The target is a bacterial peroxiredoxin.

Target sequence: MNNKLGILVSSDRHIDHLIGITKAAYRAGKKVTIFLTNRAVLLTKNKKFTELEGLCHISLCSLCMESFKVDKPVPIVNEKDFGTQMRNVVIMKECDRYIVL

Starting nanobody, numbered sequentially along its chain: DVQLVESGGGLVQPGGSLRLSCAASGFTFSDYAMSWFRQAPGKEREFIGAINYNGSRIYYAVSEKGRFTISRDNSKNTLYLQMNSLRPEDTAVYYCAADWGFSPGGPPYFYDYWGQGTLVTVSS

Modelled complex:
Amino acid sequence: MNNKLGILVSSDRHIDHLIGITKAAYRAGKKVTIFLTNRAVLLTKNKKFTELEGLCHISLCSLCMESFKVDKPVPIVNEKDFGTQMRNVVIMKECDRYIVL
Amino acid sequence: DVQLVESGGGLVQPGGSLRLSCAASGFTFSDYAMSWFRQAPGKEREFIGAINYNGSRIYYAVSEKGRFTISRDNSKNTLYLQMNSLRPEDTAVYYCAADWGFSPGGPPYFYDYWGQGTLVTVSS
């Protein structure tokens, strides 16, 4: 079944695309998992970021948070999901489809 | 072994109250969002509501009409459903479910673990 969608986000320039894809996938019955790495951790400070709540599971790179000075707490991301690239690899291998933004 | 065990069901009169519990074991309960569902005879499983991993966000199905309250106690690995002002149409088997993510109201295949259910009968 094609029910799980992974999204890797590495830039801070695609918030509207991320939201749009996530909303469409949720409406289509897909379970969405997002990993934020590199500059994408800055998206947690974007005012639109909270539009993702309830639609997906979000993890992010903790080293990237330090590098880009993103302080805890962050909206809608659980503290258990501040992880490493190894965590991302495991999560994305469990998805049926995987896209990069 | 992962287990979710619902309890607290039973026979109750219309207008009455019940508190259901869902005891979790075999996984890190505080890492999971939790949901309540119910299924009346001959009907599809219906979403009641969900609570995120630390209890800071709670979602209710539009149709529940404010009579139900979801809570959790992570120190006891237990999810709760307080049901008030019960009506005969609330008669159903009530299930708890666990979801690594938090996508409330999603289809049943979103959920990693399911309980076996507890029967609630609302009748004179």
């Amino acid at each position: 079944m094609n029910n799980k969608l992974g999204i890797l986000v590495s830039s801070d320039r695609h918030i509207d695309h991320l939201i749009g894809i996530t909303k469409a996938a949720y409406r289509a019955g897909k379970k969405v998992t997002i990993f934020l790495t590199n500059r994408a951790v800055l998206l947690t400070k974007n005012k639109k970021f909270t539009e993702l709540e309830g639609l997906c599971h979000i993890s992010l790179c903790s080293l990237c948070m330090e590098s880009f000075k993103v302080d805890k707490p962050v909206p809608i991301v659980n503290e258990k999901d501040f992880g490493t690239q190894m965590r991302n690899v495991v999560i994305m291998k469990e998805c049926d489809r995987y896209i990069v933004l | 072994d992962v287990q979710l065990v619902e309890s607290g069901g039973g026979l109750v009169q219309p207008g009455g109250s019940l508190r259901l519990s869902c005891a979790a074991s075999g996984f890190t309960f505080s890492d999971y969002a939790m949901s309540w569902f119910r299924q009346a005879p001959g009907k599809e499983r219906e979403f009641i509501g969900a609570i995120n991993y630390n209890g800071s966000r709670i979602y209710y199905a539009v149709s529940e009409k404010g009579r139900f309250t979801i809570s959790r106690d992570n120190s006891k690995n237990t999810l709760y459903l307080q049901m008030n002002s019960l009506r005969p149409e609330d008669t159903a088997v009530y299930y708890c479910a666990a979801d690594w993510g938090f996508s409330p109201g999603g289809p049943p295949y979103f959920y990693d673990y399911w309980g076996q259910g507890t029967l609630v009968t609302v009748s004179s």

All structures and binding effects here are computed rather than measured, so read each as a prediction.

What does S103Y, in the binder's CDR3 loop, do to the starting design?

Prediction: The variant is more likely to bind, by the model. Serine only grazes target Y26, G54, L55 and C56. Tyrosine rests against target K31, V32, C56 and H57 and hydrogen-bonds to the V32 backbone, so it probably fills space that serine leaves open. Elsewhere, binder W100 gains a hydrogen bond to target D81, while binder P104 and F110 lose some packing. S103Y joins the parent sequence, the best design so far, against which each new round is judged.

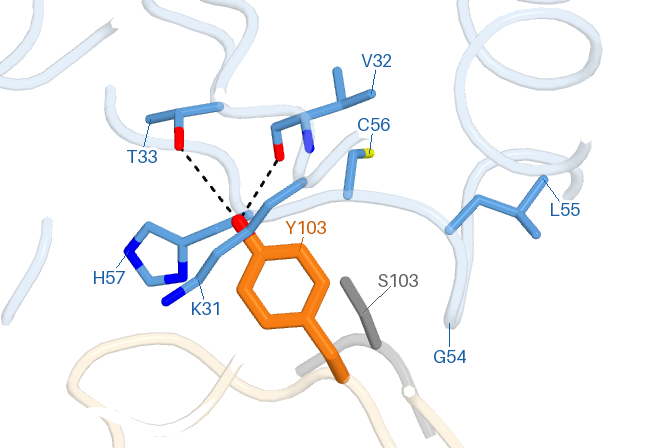
S103Y is shown with the old side chain in gray, the new one in orange, and target residues including K31, V32, C56 and H57 in blue. These views use one predicted model apiece and draw its polar contacts as dashes; a bond that most other predictions lack is treated as absent in the text.

What happens when Y53W puts a larger ring in the binder's CDR2?

Prediction: The modeled effect is about neutral. Tyrosine lies against target N78 and K80, whereas tryptophan keeps only N78. Packing is both gained and lost elsewhere, and the parent sequence retains Y53.

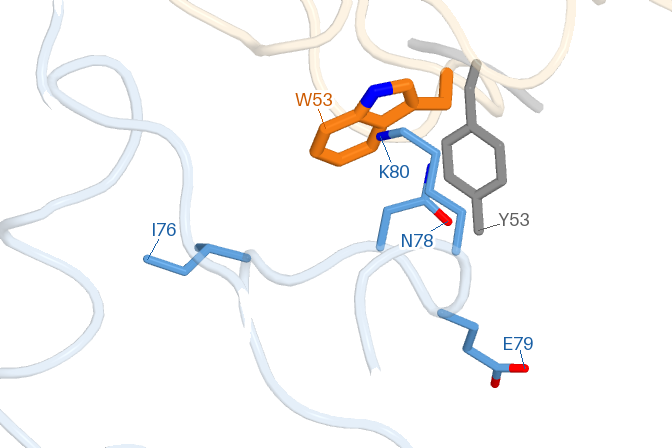
Y53W is shown beside target I76, N78, E79 and K80.

Does lengthening an acidic side chain in CDR1, with D31E, matter?

Prediction: By the model, binding is about as likely as before. Binder D31 has a backbone hydrogen bond to target K80, while glutamate merely brushes that lysine. The extra length seems to add nothing, and D31 stays.

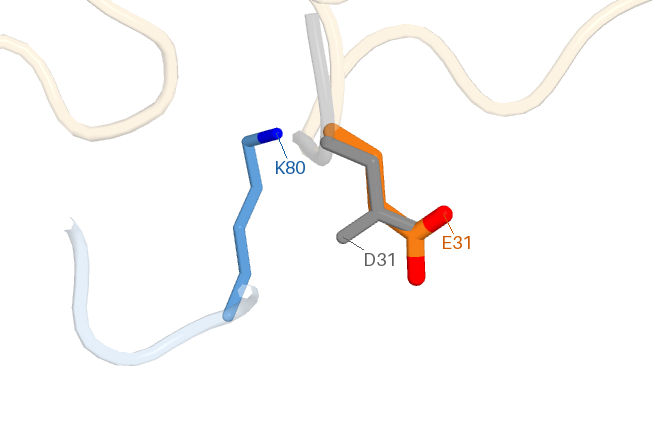
D31E is shown next to target K80.

How does the binder respond to F110Q in CDR3?

Prediction: It is far less likely to bind, by the model. Phenylalanine lies along target G29, K30 and K31, with a backbone hydrogen bond to K31. The glutamine variant cannot be placed reliably on the target. A flexible, polar amide is probably a poor substitute for a flat ring against backbone and the hydrocarbon stems of lysines.

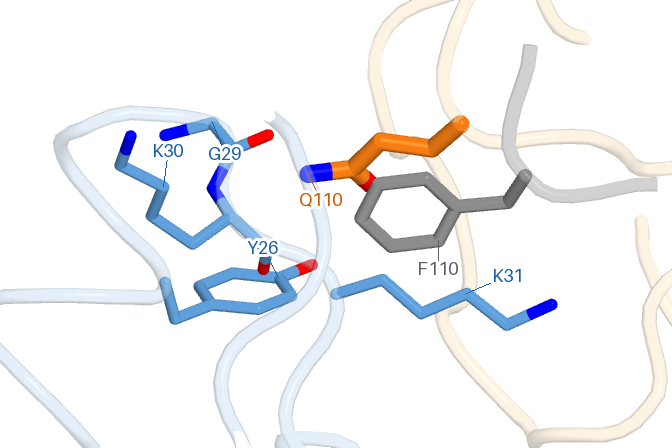
F110Q is shown with target Y26, G29, K30 and K31.

What follows from Y103R, which puts a positive charge in CDR3?

Prediction: The predicted effect is strongly negative. Tyrosine fits against target K31, V32, C56 and H57, but arginine yields no trustworthy bound arrangement. Losing the ring and bringing a like charge near target K31 may both contribute.

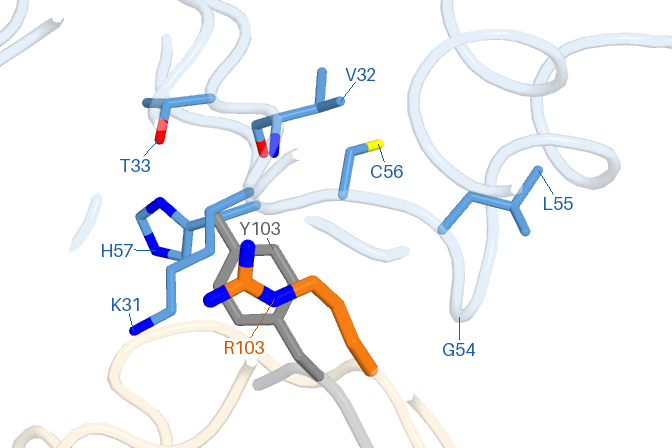
Y103R is shown among target K31, V32, C56 and H57.

What does the smaller ring of W100Y do in CDR3?

Prediction: The computed likelihood of binding hardly moves. Tyrosine keeps the backbone hydrogen bond to target K80 and the packing against R87, but lacks tryptophan's contacts with target H57 and D81. Those contacts appear dispensable. The parent sequence keeps W100.

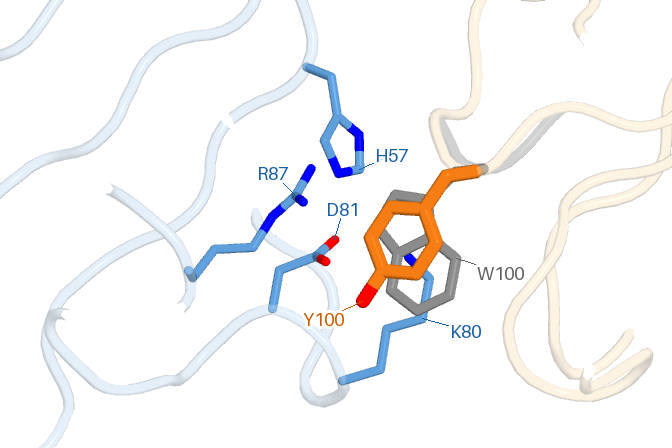
W100Y is shown with target H57, K80, D81 and R87.

How does an acid fare in CDR3 with F110D?

Prediction: Binding becomes much less likely, by the model. Where phenylalanine covers target G29, K30 and K31, aspartate gives no dependable complex. Nearby lysines do not guarantee a salt bridge, and together with F110Q this suggests that the position needs nonpolar surface.

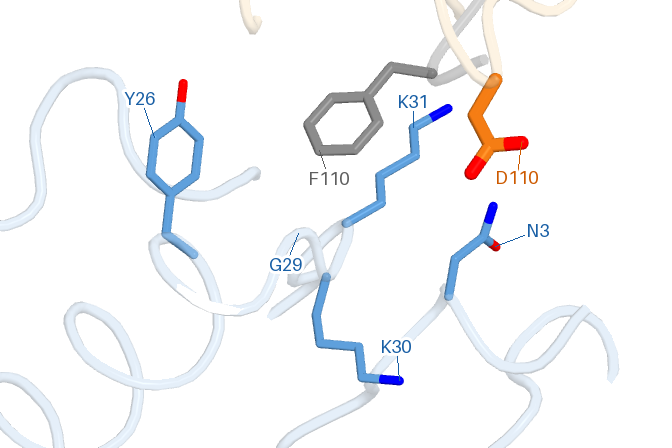
F110D is laid onto the earlier design's pose, near target Y26, G29, K30 and K31.

What if Y103Q exchanges the CDR3 ring for a neutral amide?

Prediction: A large negative effect is predicted. The variant has no reliable placement, so tyrosine's packing and its hydrogen bond to the target V32 backbone have no clear replacement. Since glutamine is uncharged, the charge of arginine is unlikely to be the whole story at this position.

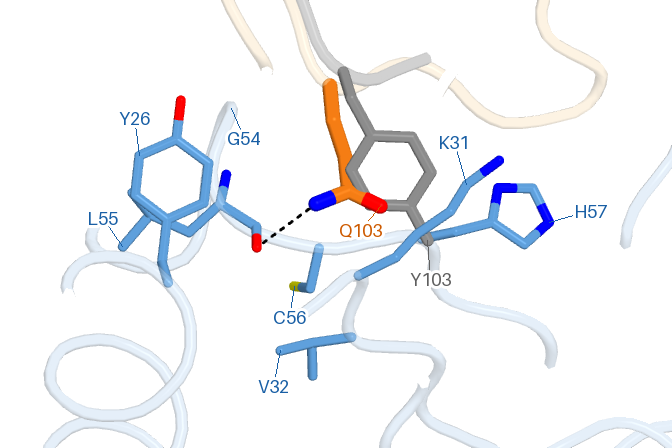
Y103Q is shown with target Y26, K31, V32, C56 and H57.

And what about a shorter amide, with Y103N?

Prediction: This variant is also far less likely to bind, by the model. No convincing bound structure emerges. Asparagine can form hydrogen bonds, but presumably cannot span the surface from target K31 to H57 as tyrosine does.

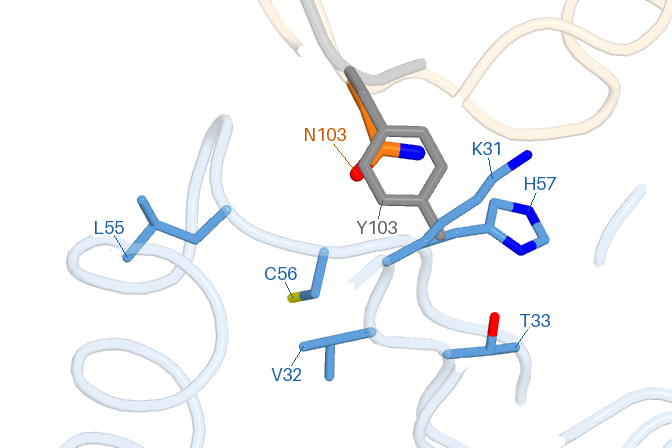
Y103N is shown beside target K31, V32, C56 and H57.

What does Y103T, with its small hydroxyl-bearing side chain, do there?

Prediction: The predicted effect is negative. Threonine settles against target Y26 and L55, giving up tyrosine's contacts with K31, V32, C56 and H57. Binder P104 and F110 regain their earlier packing, and W100 loses its hydrogen bond to target D81. This resembles the serine arrangement and suggests that a hydroxyl without reach is insufficient. Y103 remains.

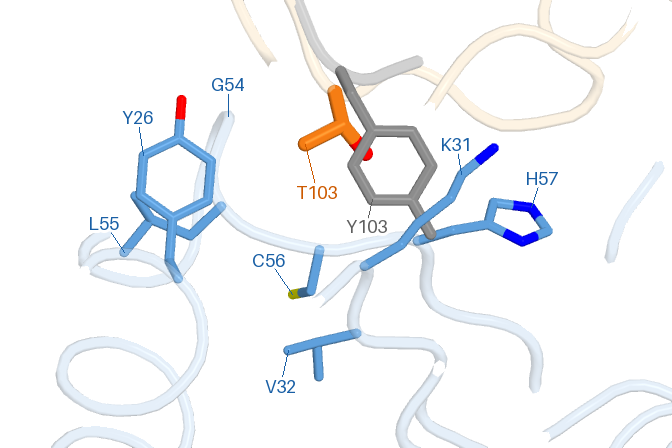
Y103T is shown with target Y26, K31, V32, L55 and H57.

What comes of lengthening a CDR3 acid with D99E?

Prediction: By the model, the binder is much less likely to bind. D99 forms a salt bridge with target K31, while glutamate finds no lasting partner. Binder D31 and W100 also lose their hydrogen bonds to the target, and new packing by binder R57, Y103 and Y109 does not compensate. The charge is unchanged, so its exact placement probably matters.

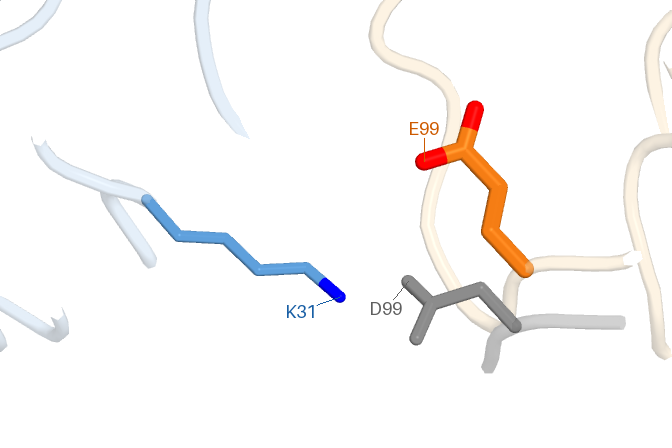
D99E is shown next to target K31.

What happens when W100E replaces the neighboring CDR3 ring with an acid?

Prediction: The predicted effect is positive. Tryptophan's contacts with target H57, D81 and R87 give way to glutamate lying against target K80 and forming a salt bridge with it. Other contacts shift: binder R57 now packs against target E53, and binder Y103 trades packing against V32 for Y26. Pairing with the lysine seems to suit this position better than aromatic bulk. W100E joins S103Y in the parent sequence.

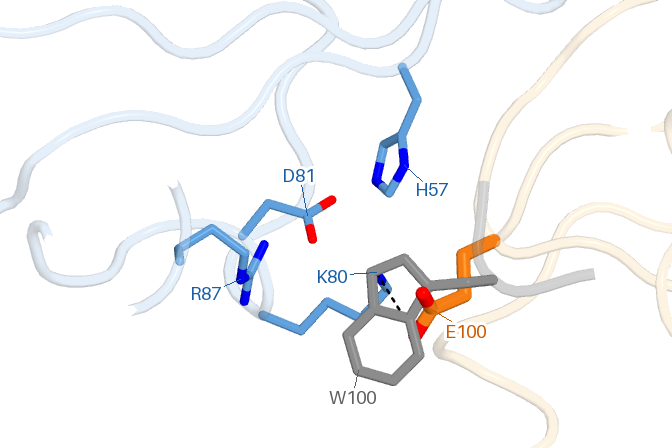
W100E is shown with target H57, K80, D81 and R87.

How does Y53W in CDR2 fare on this parent sequence?

Prediction: The variant is more likely to bind, by the model. Tyrosine here rests only against target N78, while tryptophan also reaches I76, whose nonpolar side chain suits a broad ring. Binder Y59 gains a hydrogen bond to target E53. The same change is neutral before W100E, perhaps because there it sacrifices contact with target K80 without gaining I76. Y53W is carried forward.

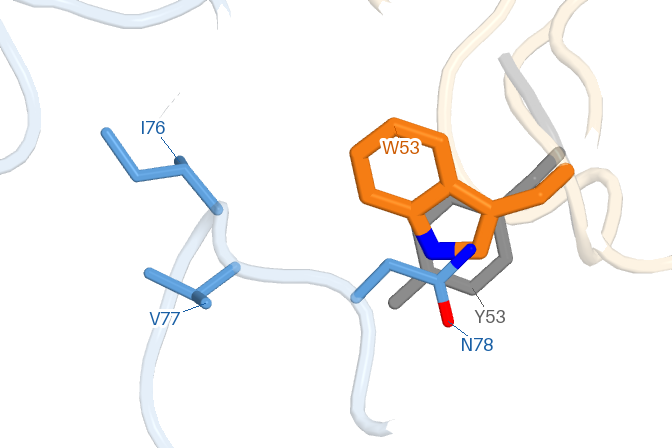
Y53W is shown beside target I76, V77 and N78.

What does Y103N do with binder W53 and E100 in place?

Prediction: The predicted effect is negative, though milder than in the earlier round. Asparagine touches target Y26 and hydrogen-bonds to the C56 backbone. It lacks tyrosine's packing against target K31, L55, C56 and H57 and its bonds to the V32 and H57 backbones. A salt bridge from binder D112 to target K31 also disappears. Y103 stays.

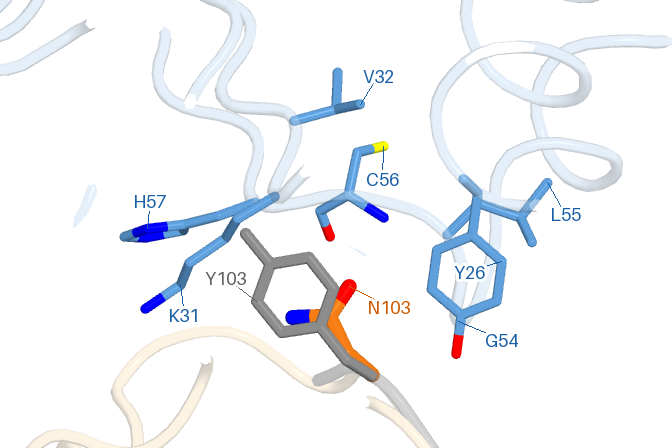
Y103N is shown among target Y26, K31, V32, L55, C56 and H57.

What if D99W swaps a CDR3 acid for a bulky ring?

Prediction: Binding is far less likely, by the model. Tryptophan cannot reproduce the salt bridge to target K31, and the variant has no reliable bound position. As with D99E, the likely requirement is a short, precisely placed acid.

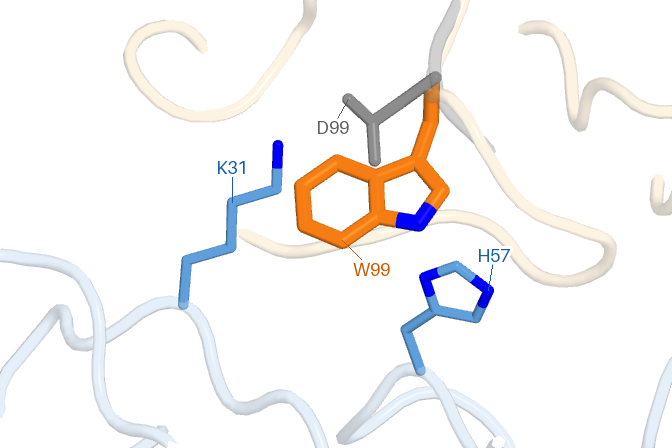
D99W is laid onto the earlier design's pose, near target K31 and H57.

Does F102I, exchanging nonpolar side chains in CDR3, make a difference?

Prediction: The modeled effect is strongly negative. Phenylalanine only skims target G54, L55 and C56, yet isoleucine leaves no credible complex. Such light contacts do not explain the result, though the ring might help hold the loop in shape.

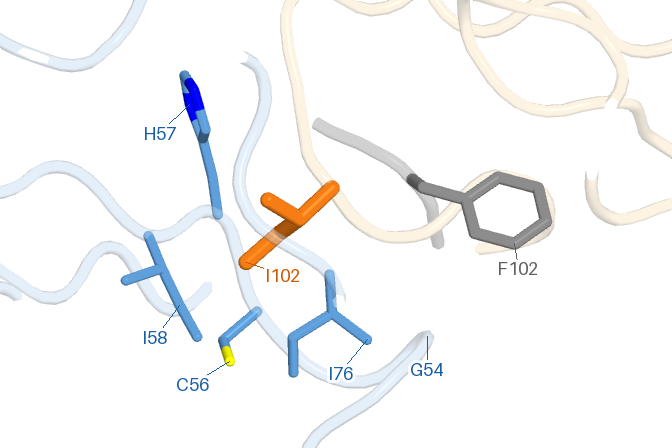
F102I is laid onto the earlier design's pose, near target G54, C56, H57, I58 and I76.

What is the effect of E100Y in CDR3?

Prediction: By the model, the variant is less likely to bind. Tyrosine leans on target H57 and K80 but cannot make glutamate's salt bridge to K80, and binder D112 loses its bridge to target K31. This fits a preference for an acid over either ring tried here, and E100 is retained.

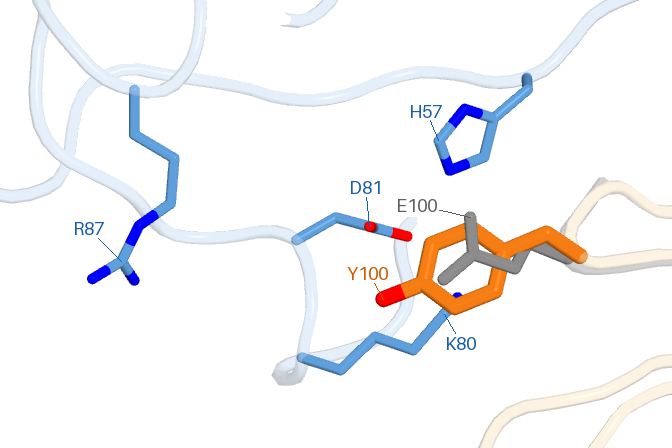
E100Y is shown with target H57, K80, D81 and R87.

The best design overall carries Y53W, W100E and S103Y. By the model, it is far more likely to bind than the starting nanobody, and its interface is predicted with confidence.

Final sequence: DVQLVESGGGLVQPGGSLRLSCAASGFTFSDYAMSWFRQAPGKEREFIGAINWNGSRIYYAVSEKGRFTISRDNSKNTLYLQMNSLRPEDTAVYYCAADEGFYPGGPPYFYDYWGQGTLVTVSS

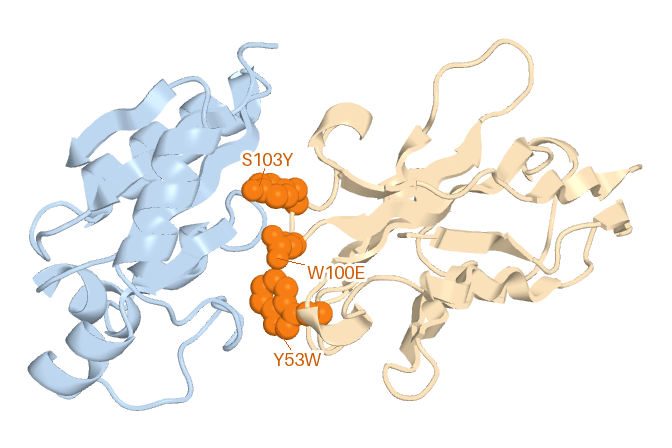
The whole final complex is shown with the target in pale blue, the binder in pale orange, and the side chains that differ from the start as orange spheres.

Against this target, the predictions favor an interface carried mainly by CDR3, combining aromatic rings with well-placed acids. Binder position 103 favors tyrosine, which covers target Y26, K31 and L55 through H57 while hydrogen-bonding to the target backbone. Position 110 favors phenylalanine along target G29 through K31. The target's lysines are met by acids: binder D99 and D112 pair with K31, and binder E100 with K80. In CDR2, tryptophan at 53 is favored against target I76 and N78 once E100 is present, while binder R57 and Y59 engage target E53. Binder position 31 accepts either acid.

The predictions argue against small, amide or positively charged side chains at binder position 103, polar replacements at 110, a longer acid or bulky ring at 99, and a return to an aromatic at 100. They also favor keeping binder F102, however little of the target it touches.